# Tuning an antibody Fv against CyaY

The target is CyaY from Azotobacter vinelandii, a bacterial relative of frataxin involved in iron-sulfur cluster assembly. The site lies mostly across its beta strands, with neighbouring loops and a bit of helix, and mixes hydrophobic side chains with polar and charged ones.

Target sequence: MSLTEARFHELIDDLQQNVEDVFEDSDLDVDLENSAGVLSVRFENGSQLILSRQEPLRQLWLAARSGGFHFDYDEAGGRWICDASGDSLGELLARVTLEQIGEELEFPEL

Starting antibody Fv: VH: QVTLVESGGGVVQPGRSLRLSCAFSGFSLSTTLVGVGWIRQAPGKGLEWVAHIYQADDKYYNPALKSRFTISRDNSKNTLYLQMNSLRAEDTAVYFCARIEWQNDFLFDYWGQGTTVTVSS VL: DIQMTQSPSFLSASVGDRVSITCKASQDIKKTVAWYQQKPGKAPKLLIYFASFLQSGVPDRFSGSGSGTDFTLTISSLQPEDFATYYCQQYFSTPWTFGQGTKLEIK

All structures and binding outcomes here are computed rather than measured, and they may be mistaken. Numbering is sequential along each chain. Heavy-chain and light-chain residues belong to the antibody, and each variant is built on and compared with the current lead, initially the starting Fv.

1. If heavy-chain W102M goes into the binder, is the complex more or less stable? Far less stable, by prediction. Trp102, in CDR-H3, rests against CyaY's Ile50 and Ala63, and with methionine the antibody cannot be placed reliably. Methionine is also hydrophobic, so the broad, rigid ring is probably what suits this patch of strand.

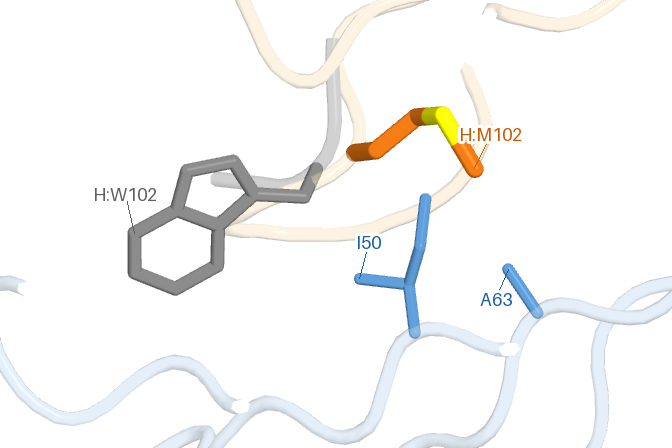
Heavy-chain W102M, with the old side chain in gray, the new one in orange and CyaY's Ile50 and Ala63 in blue. Dashes in these pictures mark polar contacts in a single prediction; the description keeps to bonds found in a majority of the models.

2. True or false: heavy-chain D105N boosts affinity for CyaY. False; predicted affinity falls sharply. Asp105, in CDR-H3, lies against the target's Trp61 and His70 and hydrogen-bonds to the histidine. Asparagine is nearly the same size but neutral, and it leaves the binding geometry uncertain. This suggests that the charge or hydrogen-bonding pattern of the carboxylate matters.

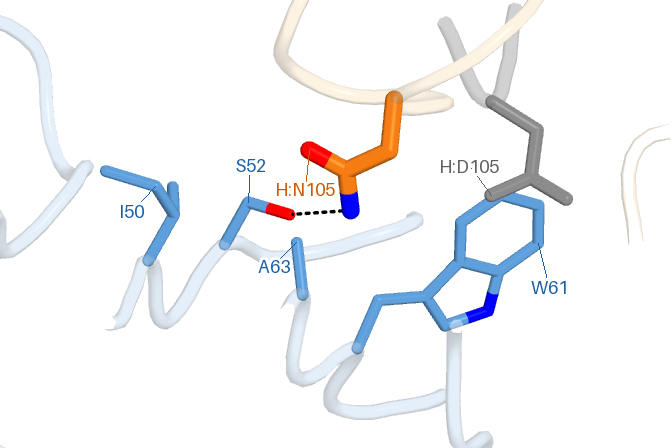
Heavy-chain D105N with CyaY's Ile50, Ser52, Trp61 and Ala63, the old binder overlaid on the new pose.

3. Is binding diminished in the light-chain K31A variant? Yes, predicted binding is greatly diminished. Lys31, in CDR-L1, only grazes the target's Leu57, yet trimming it to alanine yields no convincing complex. A long or positive side chain may be needed, though so faint a contact does not explain so large a loss.

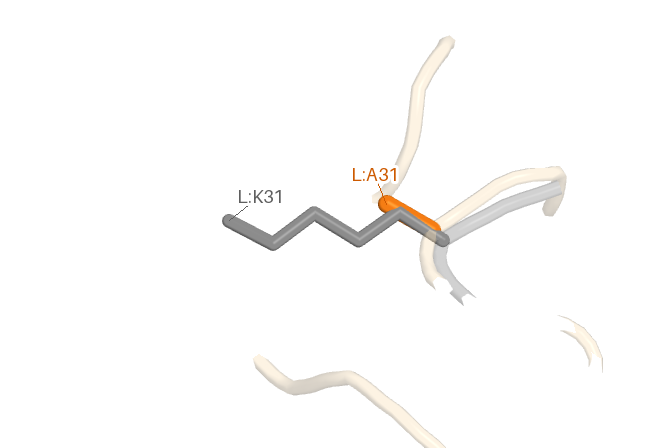
Light-chain K31A, with no CyaY residue close enough to be drawn.

4. Does heavy-chain Y60Q make the complex more or less stable? The modelled complex is much less stable. Tyr60, in CDR-H2, just brushes the target's Ser66, and the glutamine variant has no dependable placement. The contacts leave this unexplained, although the ring might help support its own loop.

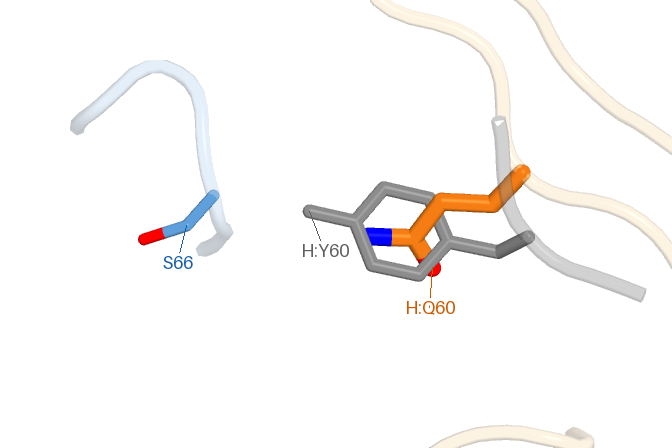
Heavy-chain Y60Q beside CyaY's Ser66.

5. True or false: heavy-chain L33F raises affinity. False; computed affinity drops steeply. Leu33, in CDR-H1, nestles among the target's Gln48, Ile50, Ala63 and Ala64. Phenylalanine keeps the hydrophobic character, but the fit becomes doubtful, perhaps because a larger, flat ring cannot use the space that holds a branched leucine.

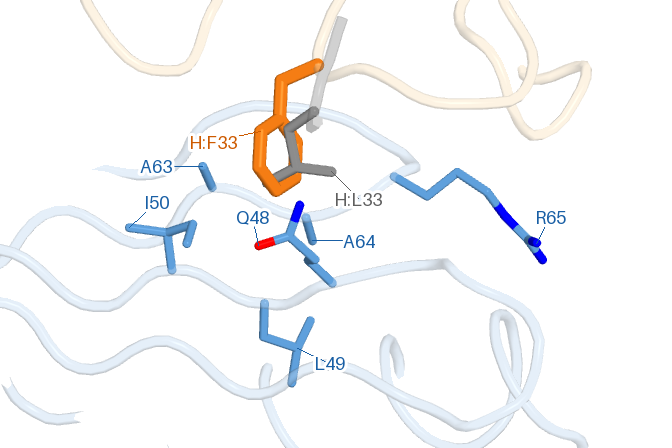
Heavy-chain L33F among CyaY residues including Gln48, Ile50, Ala63 and Ala64.

6. Is binding diminished by light-chain K31R? No, it is predicted to be enhanced. Where lysine only skims the target's Leu57, arginine settles against it, plausibly thanks to its longer reach and flat guanidinium group. The gain comes despite the loss of a salt bridge between heavy-chain Asp58 and the target's Arg65. This variant becomes the current lead.

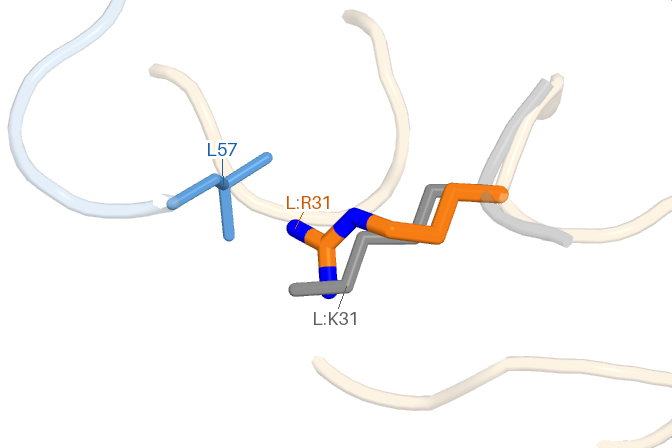
Light-chain K31R beside CyaY's Leu57.

7. With light-chain Arg31 in place, does heavy-chain W102M leave the complex more or less stable? Again the prediction is far less stable. Giving up the ring that covers the target's Ile50 and Ala63 leaves no trustworthy binding mode, so the better light-chain contact apparently cannot compensate.

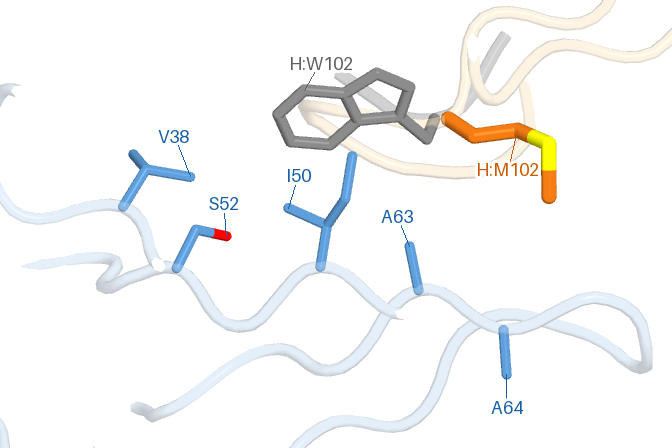
Heavy-chain W102M with CyaY's Val38, Ile50, Ser52, Ala63 and Ala64.

8. True or false: heavy-chain A56D boosts affinity. False; predicted affinity stays about level. Ala56, in CDR-H2, touches the target's Arg65, and aspartate keeps that contact while adding a salt bridge. Heavy-chain Thr32 also gains a hydrogen bond to the backbone of CyaY's Gly46, and light-chain Lys30 meets CyaY's Ala84. The cost of stripping water from polar groups may cancel these gains, and the change is not kept.

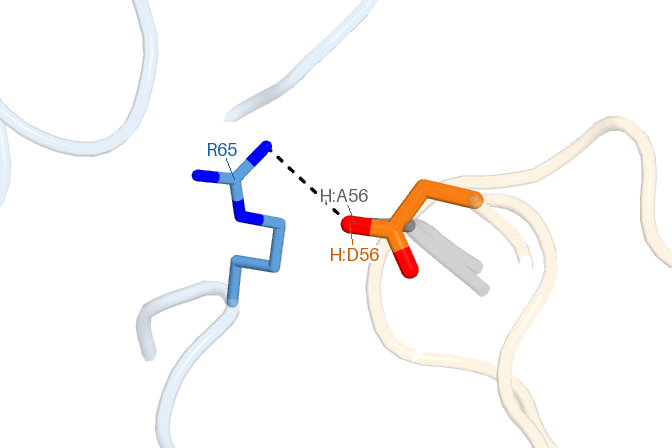
Heavy-chain A56D beside CyaY's Arg65.

9. Is binding diminished in the light-chain R31H variant? Yes, severely, according to the prediction. Arginine's contact with the target's Leu57 gives way to a poorly defined complex. Histidine is shorter and mostly neutral, so this result, like the alanine one, points to a need for reach, positive charge or both.

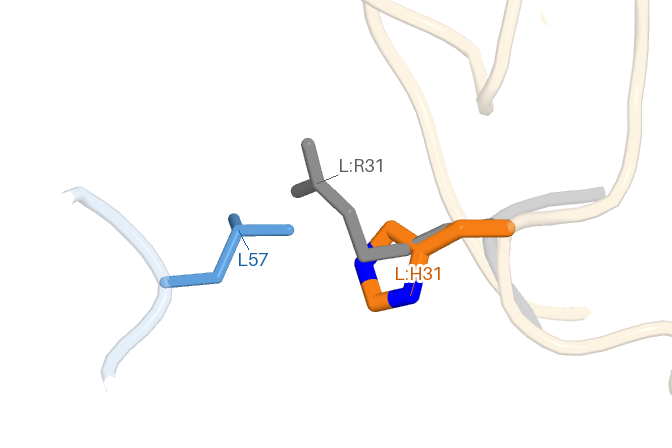
Light-chain R31H beside CyaY's Leu57.

10. If heavy-chain W102D goes in, is the complex more or less stable? It is expected to be far less stable, and no credible arrangement emerges. A small, charged aspartate is probably a poor substitute for the ring over the target's nonpolar Ile50 and Ala63.

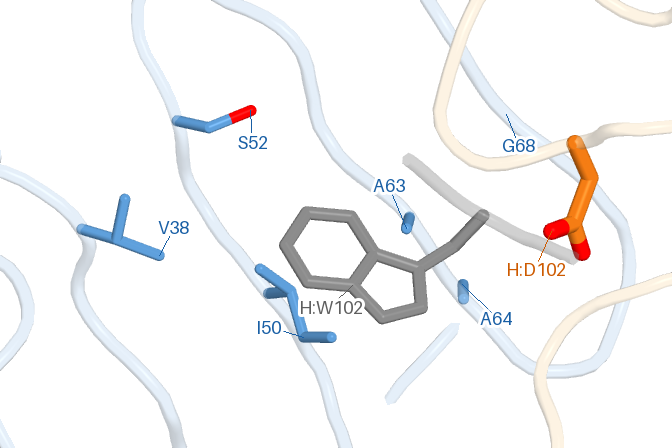
Heavy-chain W102D among CyaY residues including Ile50, Ser52, Ala63 and Gly68.

11. True or false: heavy-chain A56R improves affinity. False; computed affinity is roughly unchanged. Arginine keeps alanine's contact with the target's Arg65 and also reaches its Asn45, but brings two positive charges close together. Heavy-chain Asp58 regains its packing and salt bridge with Arg65, while heavy-chain Leu33 trades contact with CyaY's Ile50 for a backbone hydrogen bond to its Gln48. Gains and losses seem to balance, and the current lead stands.

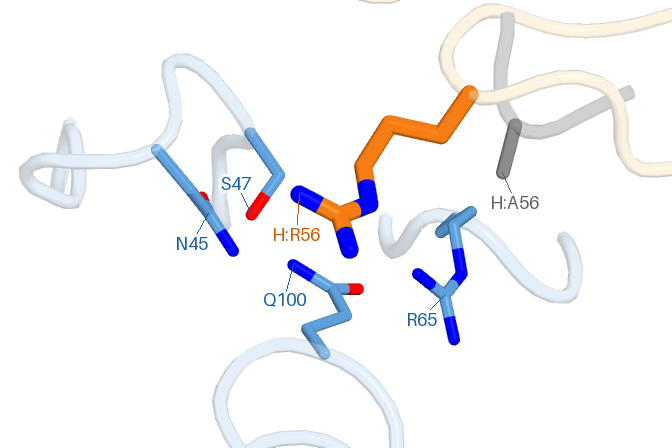
Heavy-chain A56R with CyaY's Asn45, Ser47, Arg65 and Gln100.

12. Does heavy-chain A56E diminish binding? No, modelled binding is enhanced. Unlike alanine, glutamate makes no consistent contact with CyaY in this variant. Elsewhere, heavy-chain Thr32 gains a hydrogen bond to the target's Gln48, and heavy-chain Asp58 recovers its salt bridge with the target's Arg65. The benefit may be indirect, but the contacts do not settle it, since that bridge also returns with A56R. Glu56 joins light-chain Arg31 in the current lead.

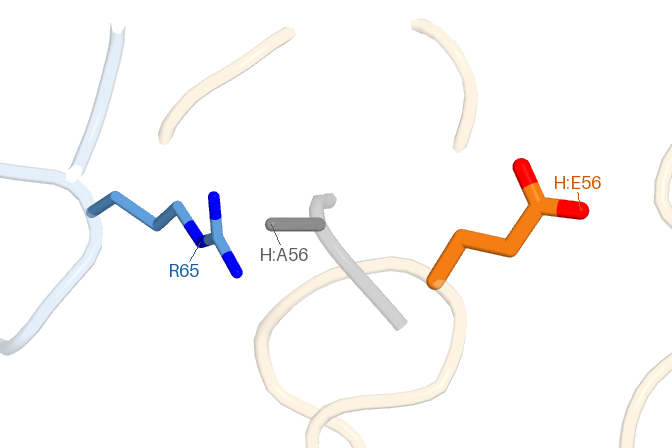
Heavy-chain A56E with CyaY's Arg65.

13. With heavy-chain D58E+D105V, is the complex more or less stable? Much less stable, the prediction says, with no clear docking geometry. Glutamate lengthens the side chain that pairs with the target's Arg65, and valine removes the group that hydrogen-bonds to its His70. The D105N result makes the valine a suspect, but the two changes cannot be separated here.

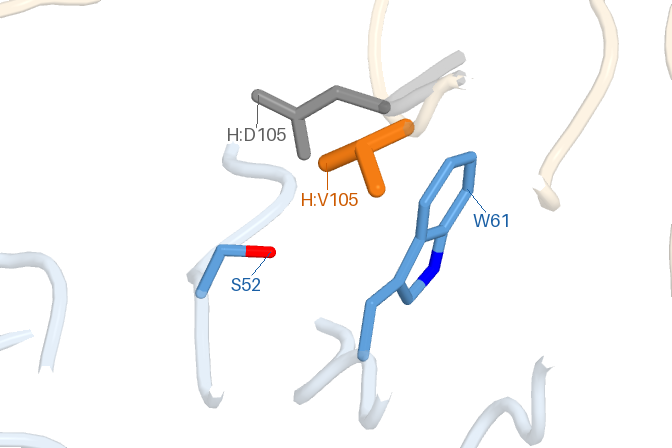
Heavy-chain D105V with CyaY's Ser52 and Trp61, the old binder overlaid on the new pose.

14. True or false: heavy-chain W102Q boosts affinity. False; predicted affinity plunges, and the antibody's position becomes uncertain. Glutamine is neutral, so charge alone is unlikely to explain the aspartate result. Methionine, aspartate and glutamine all lack the wide aromatic face that tryptophan lays over the target's Ile50 and Ala63.

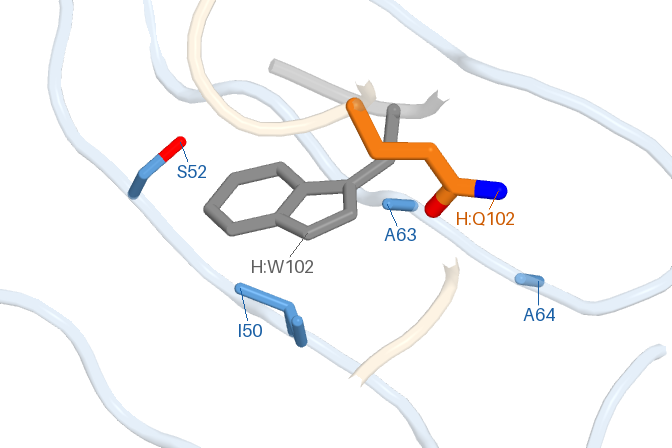
Heavy-chain W102Q with CyaY's Ile50, Ser52, Ala63 and Ala64.

15. Is binding diminished in the light-chain T32Y+F50Y variant? No, it is predicted to be stronger. Thr32, in CDR-L1, has no lasting target contact, whereas Tyr32 lies against CyaY's His70, Asp83 and Ala84 and hydrogen-bonds to His70 and Asp83. In CDR-L2, Tyr50 keeps phenylalanine's contacts with the target's Leu57, Trp61 and His70, adds packing against its Gln59, and hydrogen-bonds to Gln59 and Asp83. A ring tipped with a hydroxyl seems to suit this partly polar surface, though neither change can be credited alone. Both are kept.

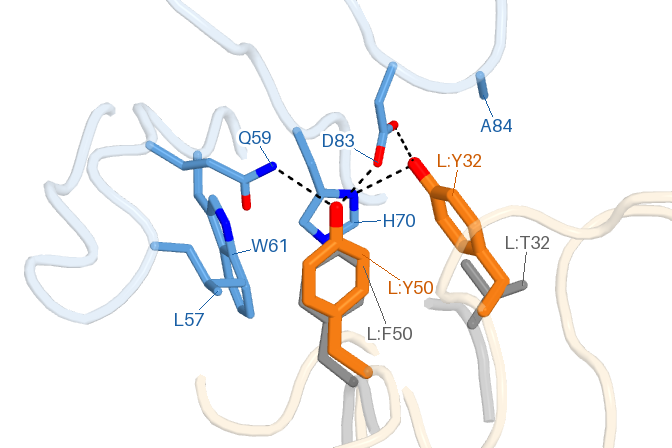
Light-chain T32Y+F50Y with CyaY's Leu57, Gln59, Trp61, His70, Asp83 and Ala84.

The best design overall combines heavy-chain A56E with light-chain K31R+T32Y+F50Y. It is predicted to bind far better than the starting Fv, and its interface is modelled with confidence.

Final sequence: VH: QVTLVESGGGVVQPGRSLRLSCAFSGFSLSTTLVGVGWIRQAPGKGLEWVAHIYQEDDKYYNPALKSRFTISRDNSKNTLYLQMNSLRAEDTAVYFCARIEWQNDFLFDYWGQGTTVTVSS VL: DIQMTQSPSFLSASVGDRVSITCKASQDIKRYVAWYQQKPGKAPKLLIYYASFLQSGVPDRFSGSGSGTDFTLTISSLQPEDFATYYCQQYFSTPWTFGQGTKLEIK

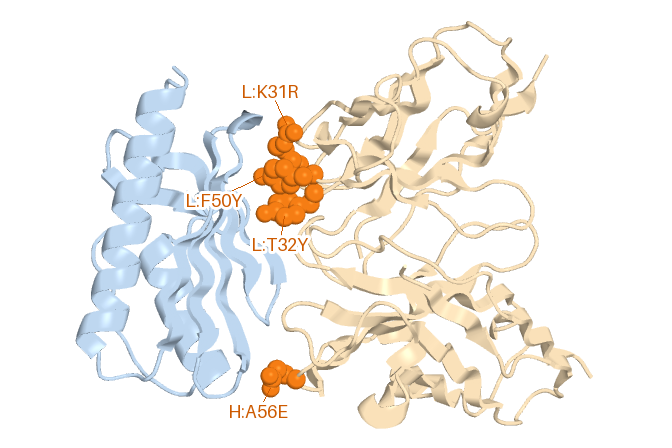
The final complex, with CyaY in pale blue, the antibody in pale orange and side chains that differ from the start as orange spheres.

On the heavy chain, the predictions favor closely fitted hydrophobic cover for CyaY's Ile50 and Ala63, supplied by a broad tryptophan at 102 and a branched leucine at 33. They also favor aspartate at heavy-chain 105, hydrogen-bonded to the target's His70. Near CyaY's Arg65, heavy-chain Asp58 supplies a salt bridge, and glutamate fares best of the residues tried at heavy-chain 56, touching that arginine in the final model.

On the light chain, they favor arginine at 31 against the target's Leu57, and the tyrosine pair at 32 and 50, which combines packing with hydrogen bonds around CyaY's Gln59, His70 and Asp83. Light-chain Tyr49 and Phe53 lean on the target's Trp61, and heavy-chain Phe106 covers its Ala63, Gly67 and Gly68, though no variant tests these positions.

The predictions argue against giving up the rings of heavy-chain Trp102 or Tyr60, enlarging heavy-chain Leu33 to phenylalanine, neutralizing heavy-chain Asp105, or putting a shorter, uncharged residue at light-chain 31. They also caution against judging by contacts alone, since a new salt bridge can leave predicted binding level and a residue that hardly meets the target can still be costly to replace.